Side-chain replacements in a minibinder against a bacterial DUF4160 domain-containing protein

Target sequence: MPTILRKDGFRVIIYFDDHLPSHVHVLNADSEVKISLGDDSTPPEMIEYRGKRSVAIWALELVTSHQRKLLEA

Starting binder: SAAGRALRRMKREAGLSDPEFLNVVFRYKKLHAPRSEREVGQVAARYRNLFRTIFKRNGKTDGEAEARFQQLIRIARAN

Computed backbone of the complex, before any changes:
């Protein structure tokens, strides 16, 4: 999967699925966080995570602050 | 803390999964920061539908979901 954004040791990868809304995976060495991207009227929502809770919260903050950019990709 | 206990109680009572609970905790932090009542209203309005959807996904009626959303606001502003 192509990497859309790299920041602070994370990779953000956008998945498109015919049956699901757009979502991203935020990855580092030991954690993976799946976040629904939302849209113009819907904020991002954390769907699942593996690894550290602190990373999951950080990932949600990262995606939330970059929602518009990620939606344009 | 009292806020932490209240949030964990909300998680337990609503049956929220860990990711669902983290969505709640993240938005609690947005409501908790020192803000005017106008700013609190704006932030709350942005996230209201997300919160209500999470609670209704977990078996709450529309009215119960609204009550839980208002409870979250009260917890955030009491501290």
């Amino acid at each position: 999967m192509p990497t859309i954004l790299r920041k602070d040791g994370f990779r953000v990868i956008i998945y498109f699925d015919d049956h699901l809304p757009s979502h991203v995976h935020v990855l580092n060495a030991d954690s993976e966080v799946k976040i629904s991207l939302g849209d113009d009227s819907t904020p991002p929502e954390m769907i699942e995570y593996r690894g550290k809770r602190s990373v999951a919260i950080w990932a949600l903050e990262l995606v939330t602050s970059h929602q518009r950019k990620l939606l344009e990709a | 803390s009292a806020a932490g206990r209240a949030l964990r109680r909300m998680k337990r009572e609503a049956g929220l999964s860990d990711p669902e609970f983290l969505n709640v905790v993240f938005r609690y932090k947005k409501l908790h920061a020192p803000r005017s009542e106008r700013e609190v209203g704006q932030v709350a309005a942005r996230y209201r539908n997300l919160f209500r959807t999470i609670f209704k996904r977990n078996g709450k009626t529309d009215g119960e979901a609204e009550a839980r959303f208002q409870q979250l606001i009260r917890i955030a502003r009491a501290n």

All structures and binding outcomes here were computed, and none were measured.

The first mutant changed binder arginine 27 to methionine, which was predicted to disfavor binding strongly against its parent, the starting design. Arg27, in helix 2, had hydrogen bonded to the backbone of target Pro44. A methionine side chain cannot donate that bond, which may be why the mutant found no reliable placement on the target. It was dropped.

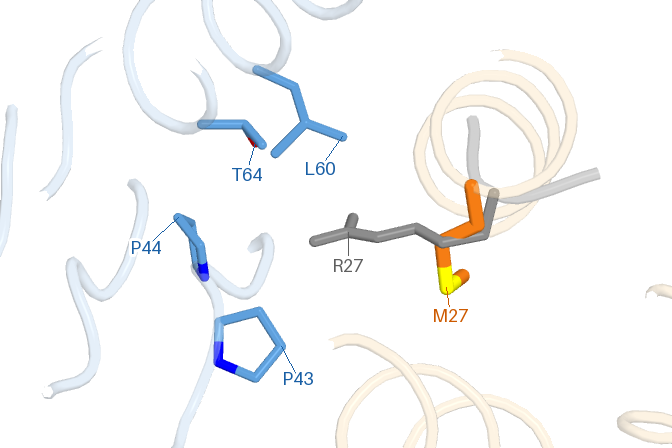
Arginine 27 to methionine, with the old side chain gray, the new one orange, and target Pro43, Pro44, Leu60 and Thr64 blue. Dashes in these pictures mark polar contacts in a single prediction; only those that persist from model to model count as bonds in the text.

With leucine 22 to phenylalanine and lysine 30 to tyrosine, both in helix 2, binding was expected to be much poorer. Binder Leu22 had nestled among target Met46, Tyr49, Arg53 and Ile57, while binder Lys30 formed a salt bridge with target Glu61. The mutant's binding mode was uncertain, and either added bulk or lost charge could have been responsible. Neither replacement was kept.

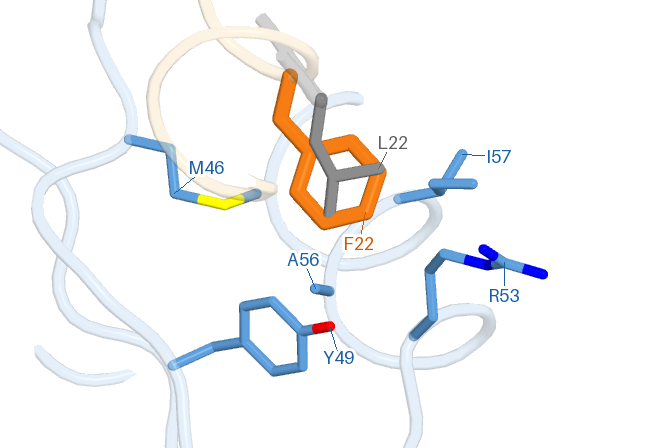
Leucine 22 to phenylalanine, with target Met46, Tyr49, Arg53 and Ile57.

After glutamine 71 to glutamate, in helix 4, predicted binding moved sharply upward. Neither side chain made lasting contact with the target. Elsewhere, binder Phe26 gained packing against target Ile57, while binder Pro19 and Asn23 lost theirs against target Met46 and Glu45, respectively. The new negative charge may have acted indirectly, but these small shifts did not explain so large a gain. This mutant became the parent.

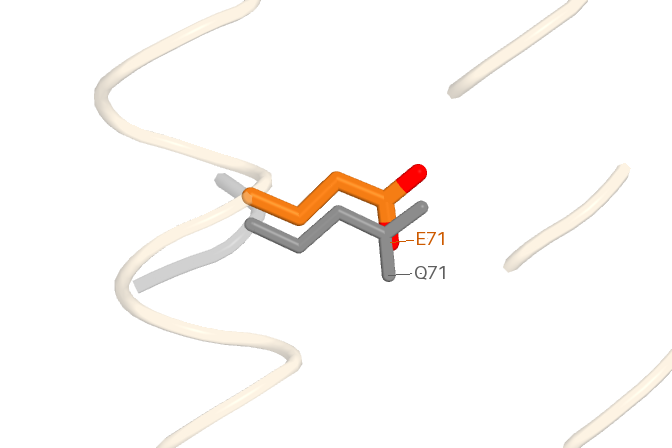
Glutamine 71 to glutamate, with no target residue near enough to draw.

The phenylalanine 26 to tryptophan mutant greatly reduced modelled binding relative to the new parent. From helix 2, Phe26 had lain against target Ile57, Leu60, Glu61 and Thr64. Tryptophan lost Ile57 and kept the rest, while binder Pro19 regained target Met46. The larger ring probably sat less well on this stretch of target helix, and it was not kept.

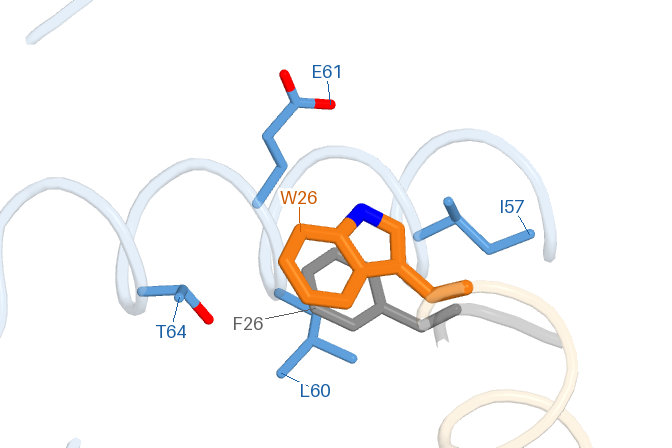
Phenylalanine 26 to tryptophan, with target Ile57, Leu60, Glu61 and Thr64.

Changing leucine 22 to glutamine seemed to hurt badly in the prediction. Leucine's packing around target Met46 and Tyr49 gave way to a complex with no dependable arrangement. Glutamine is of similar size, so the likely cost was putting a polar amide against a largely greasy patch. The parent was retained.

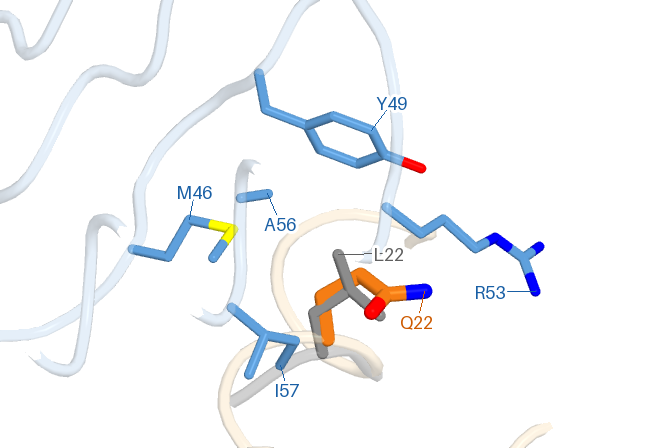
Leucine 22 to glutamine, overlaid on the parent's pose, with target Met46, Tyr49, Arg53 and Ile57.

Applied to the parent, phenylalanine 26 to leucine strongly disfavored predicted binding. Leucine still reached target Leu60 and Glu61 but no longer Ile57 or Thr64, and binder Lys30 lost its salt bridge to target Glu61. Binder Pro19 and Asn23 recovered their packing on target Met46 and Glu45. Hydrophobicity alone was apparently not enough where a flat ring had been, and the mutant was discarded.

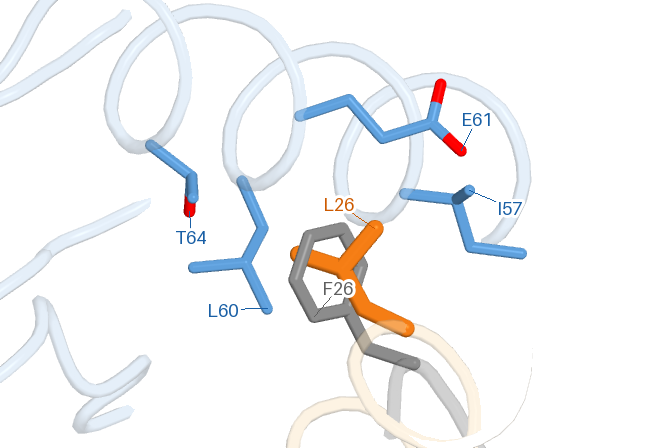
Phenylalanine 26 to leucine, with target Ile57, Leu60, Glu61 and Thr64.

With leucine 22 to tyrosine, binding was expected to be far poorer. The binder could no longer be placed with confidence, so there were no new contacts to inspect. A rigid ring bearing a hydroxyl plausibly fitted worse than leucine between the target's strand residues Met46 and Tyr49 and its helical Arg53 and Ile57. Leucine stayed.

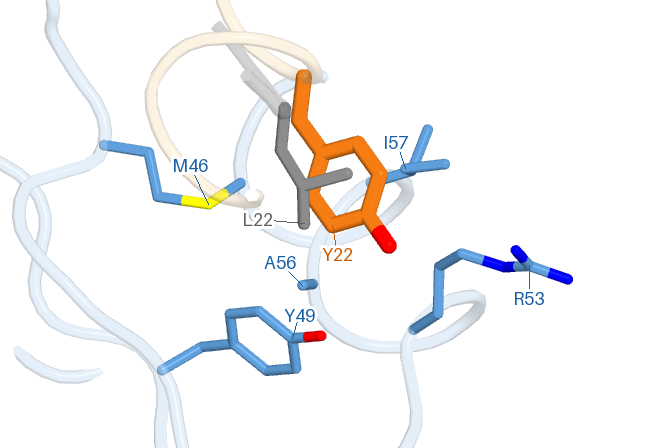
Leucine 22 to tyrosine, with target Met46, Tyr49, Arg53 and Ile57.

After valine 25 to arginine, in helix 2, computed binding moved steeply downward. Binder Val25 had only grazed target Ile57, yet the mutant had no well-defined bound position. A long, charged side chain may have crowded the edge of the interface, though so light a contact could not settle the matter. The parent was unchanged.

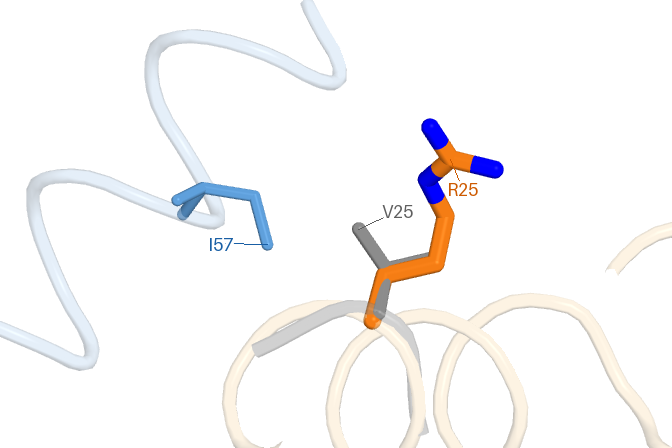
Valine 25 to arginine, overlaid on the parent's pose, with target Ile57.

The mutant combining tyrosine 47 to serine with leucine 50 to aspartate greatly reduced predicted binding. These helix 3 residues had both covered target Pro43, and Leu50 also lay against target Glu45. No convincing complex emerged. Removing nonpolar cover from the proline and placing a carboxylate near a glutamate were both plausible costs, but they could not be separated. The pair was dropped.

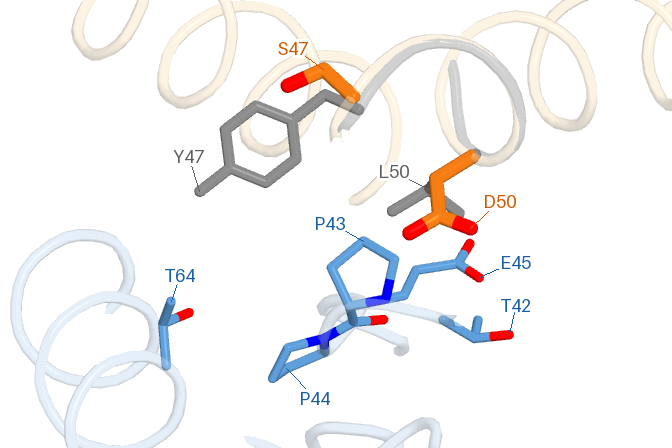
Tyrosine 47 to serine and leucine 50 to aspartate, overlaid on the parent's pose, with target Thr42, Pro43, Pro44, Glu45 and Thr64.

Changing aspartate 18 to methionine along with leucine 50 to isoleucine seemed to hurt modelled binding severely. Binder Asp18, in helix 2, had formed a salt bridge with target Arg53 that methionine could not make. Isoleucine branches closer to the backbone than leucine and may have fitted differently over target Pro43 and Glu45. With the mutant's placement unresolved, either replacement could have been at fault, and neither was kept.

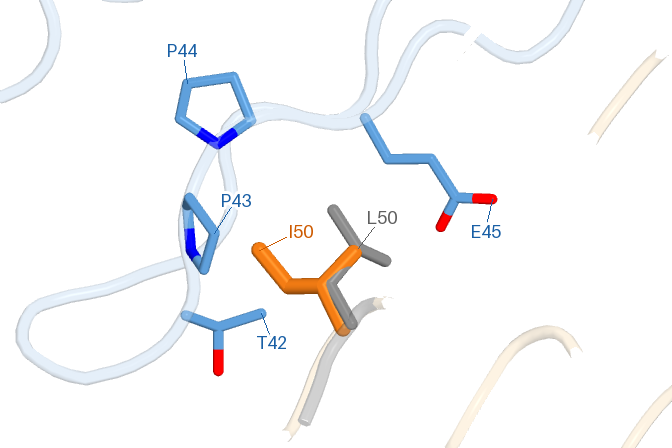
Leucine 50 to isoleucine, overlaid on the parent's pose, with target Thr42, Pro43, Pro44 and Glu45.

Applied to the parent, phenylalanine 26 to histidine favored predicted binding. Histidine gave up target Ile57, kept Leu60, Glu61 and Thr64, and added a hydrogen bond to Glu61. Binder Arg46 also came to rest against target Pro43. A compact ring with polar nitrogens probably suited this partly polar surface. Since tryptophan and leucine had also lost target Ile57, that loss alone could not explain their results. This mutant, carrying Glu71 and His26, became the parent.

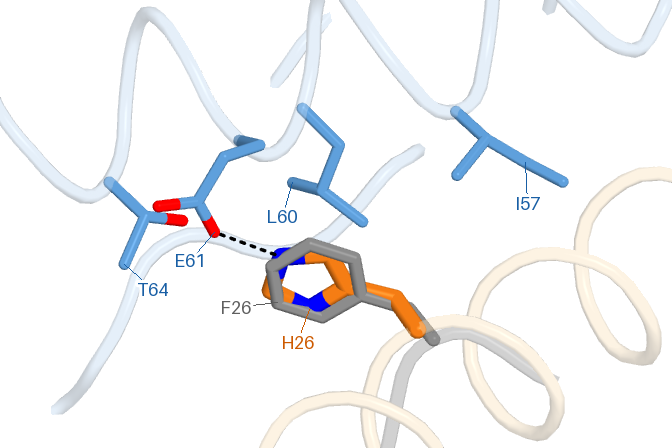
Phenylalanine 26 to histidine, with target Ile57, Leu60, Glu61 and Thr64.

With glutamate 13 to lysine, in helix 1, binding was expected to be much poorer. Binder Glu13 had no persistent contact with the target, yet the mutant could not be positioned reliably, so the contacts offered no explanation. Reversing a charge in an already basic binder might have disturbed its own helices. The replacement was dropped.

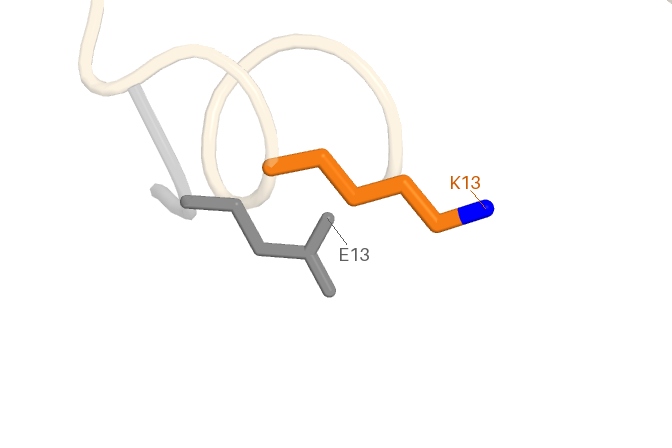
Glutamate 13 to lysine, overlaid on the parent's pose, with no target residue near enough to draw.

After arginine 27 to methionine together with lysine 29 to arginine, predicted binding moved upward. In helix 2, Arg29 kept the lysine's packing against target Ile57 and added a salt bridge to target Glu61. Binder Met27 lost the backbone hydrogen bond to target Pro44 and made no steady contact. Binder His26 and Lys30 lost their polar links to target Glu61, and binder Val25 left target Ile57. The new salt bridge may have outweighed these losses, but Arg29 was never tried alone, and Met27 had fared very poorly by itself only in a different parent. Both replacements were carried into the new parent.

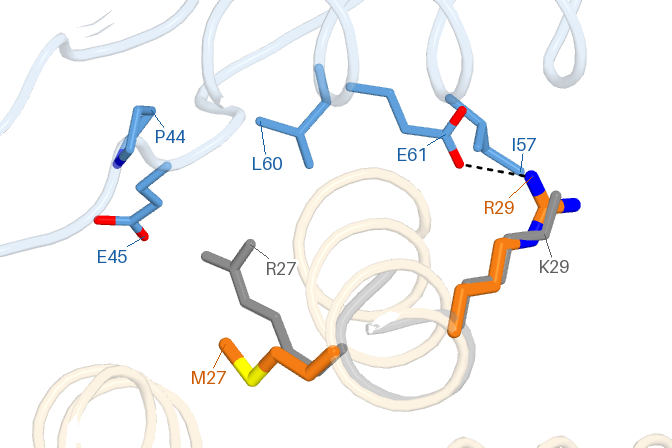
Arginine 27 to methionine and lysine 29 to arginine, with target Pro44, Glu45, Ile57, Leu60 and Glu61.

The leucine 50 to phenylalanine mutant reduced computed binding. The ring met target Pro43 and Glu45 just as leucine had, so the contacts did not account for the decline. Its extra bulk brought no new partner and perhaps fitted less snugly. Leucine was retained.

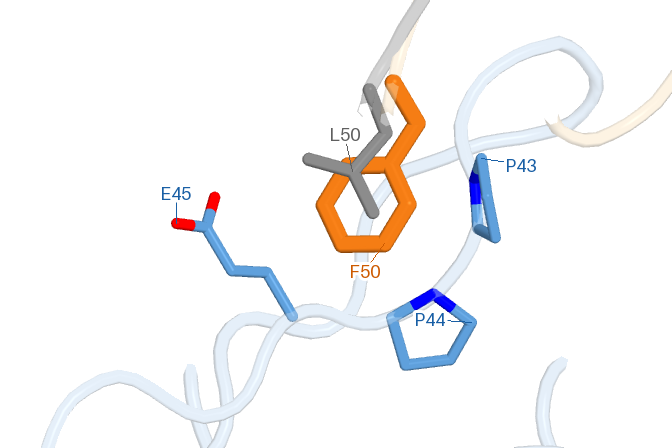
Leucine 50 to phenylalanine, with target Pro43, Pro44 and Glu45.

Changing glutamate 37 to arginine seemed to do essentially nothing to predicted binding. This helix 3 position had no stable contact with the target before or after, which was consistent with its tolerating a reversed charge. The parent stayed as it was.

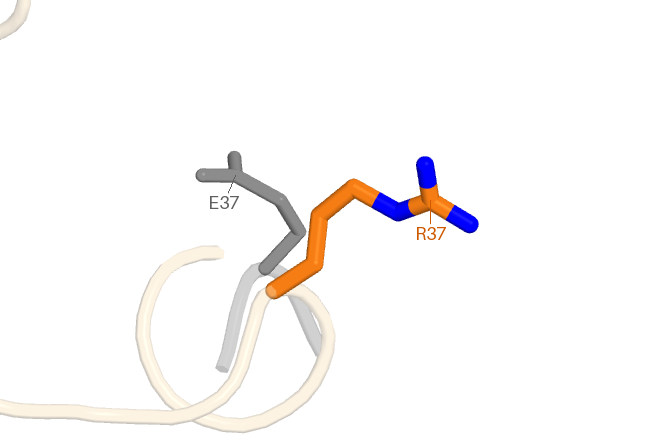
Glutamate 37 to arginine, with no target residue near enough to draw.

Applied to the parent, proline 34 to alanine was about neutral for modelled binding. Neither residue engaged the target from this binder loop, and proline's rigidity was apparently dispensable there. The replacement was not carried forward.

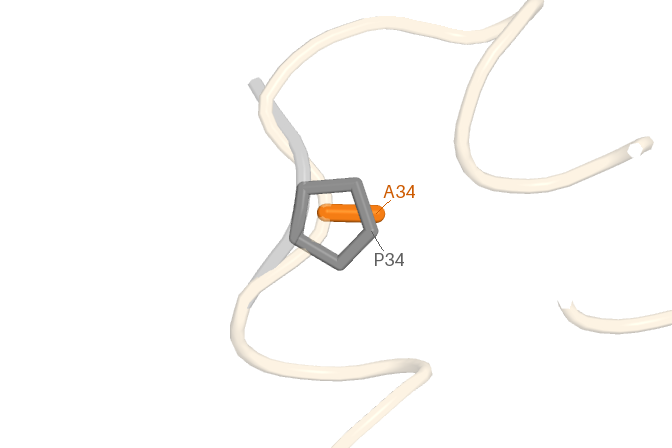
Proline 34 to alanine, with no target residue near enough to draw.

With leucine 22 to tyrosine and leucine 50 to alanine, binding was expected to be far poorer. Binder Tyr22 reached the same target residues as leucine, namely Met46, Tyr49, Arg53 and Ile57, whereas binder Ala50 lost target Glu45 and only brushed Pro43. Binder Arg46 gained a hydrogen bond to the backbone of target Asp40, but binder Arg29 lost its salt bridge to target Glu61. Tyrosine had already fared badly alone, and the thinner packing and missing bridge may have added to the cost. Neither replacement was kept.

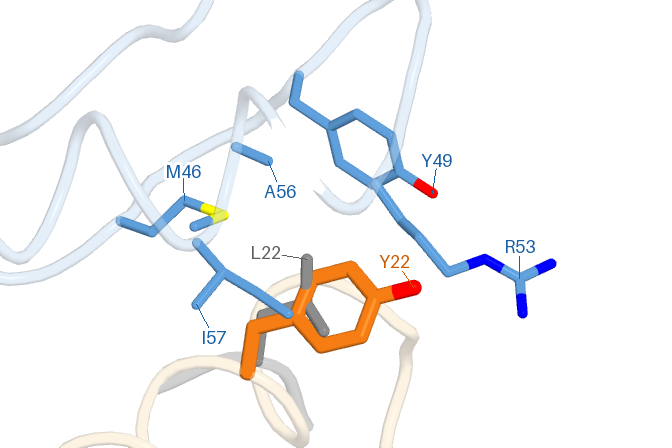
Leucine 22 to tyrosine, with target Met46, Tyr49, Arg53 and Ile57.

The best design overall therefore carried glutamine 71 to glutamate, phenylalanine 26 to histidine, arginine 27 to methionine and lysine 29 to arginine. It was predicted to bind far better than the starting design, with a confidently modelled interface.

Final binder: SAAGRALRRMKREAGLSDPEFLNVVHMYRKLHAPRSEREVGQVAARYRNLFRTIFKRNGKTDGEAEARFQELIRIARAN

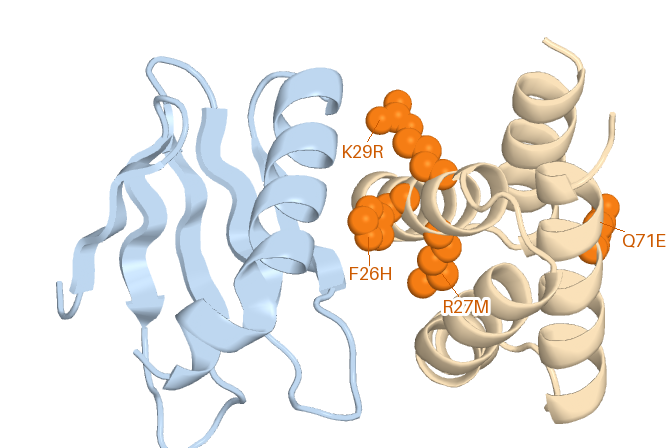
The final complex, with the target pale blue, the binder pale orange, and side chains that differ from the start as orange spheres.

Taken together, the predictions favored a binder whose helix 2 spanned the target's strand and neighboring helix. On the strand side, binder Asp18 lay against target Tyr49, binder Pro19 covered target Met46 through Tyr49, and binder Asn23 hydrogen bonded to the backbone of target Met46, although positions 19 and 23 were never varied. Position 22 did best with aliphatic leucine. Facing the target helix, the preferred residues were a small polar ring at 26, whose hydrogen bond in the final design went to target Thr64, and an arginine at 29, introduced alongside Met27, that paired with target Glu61.

On helix 3, the favored design covered target Pro43 with binder Arg46, Tyr47 and Leu50, with leucine preferred over phenylalanine at 50. Binder Arg46 also hydrogen bonded to target Gln67, and binder Arg57 formed a salt bridge with target Glu45. The predictions argued against polar or aromatic residues at 22, tryptophan or leucine at 26, arginine at 25, and small polar residues at 47 and 50 together. Away from the interface, they favored glutamate at both 13 and 71, for reasons the contacts did not reveal.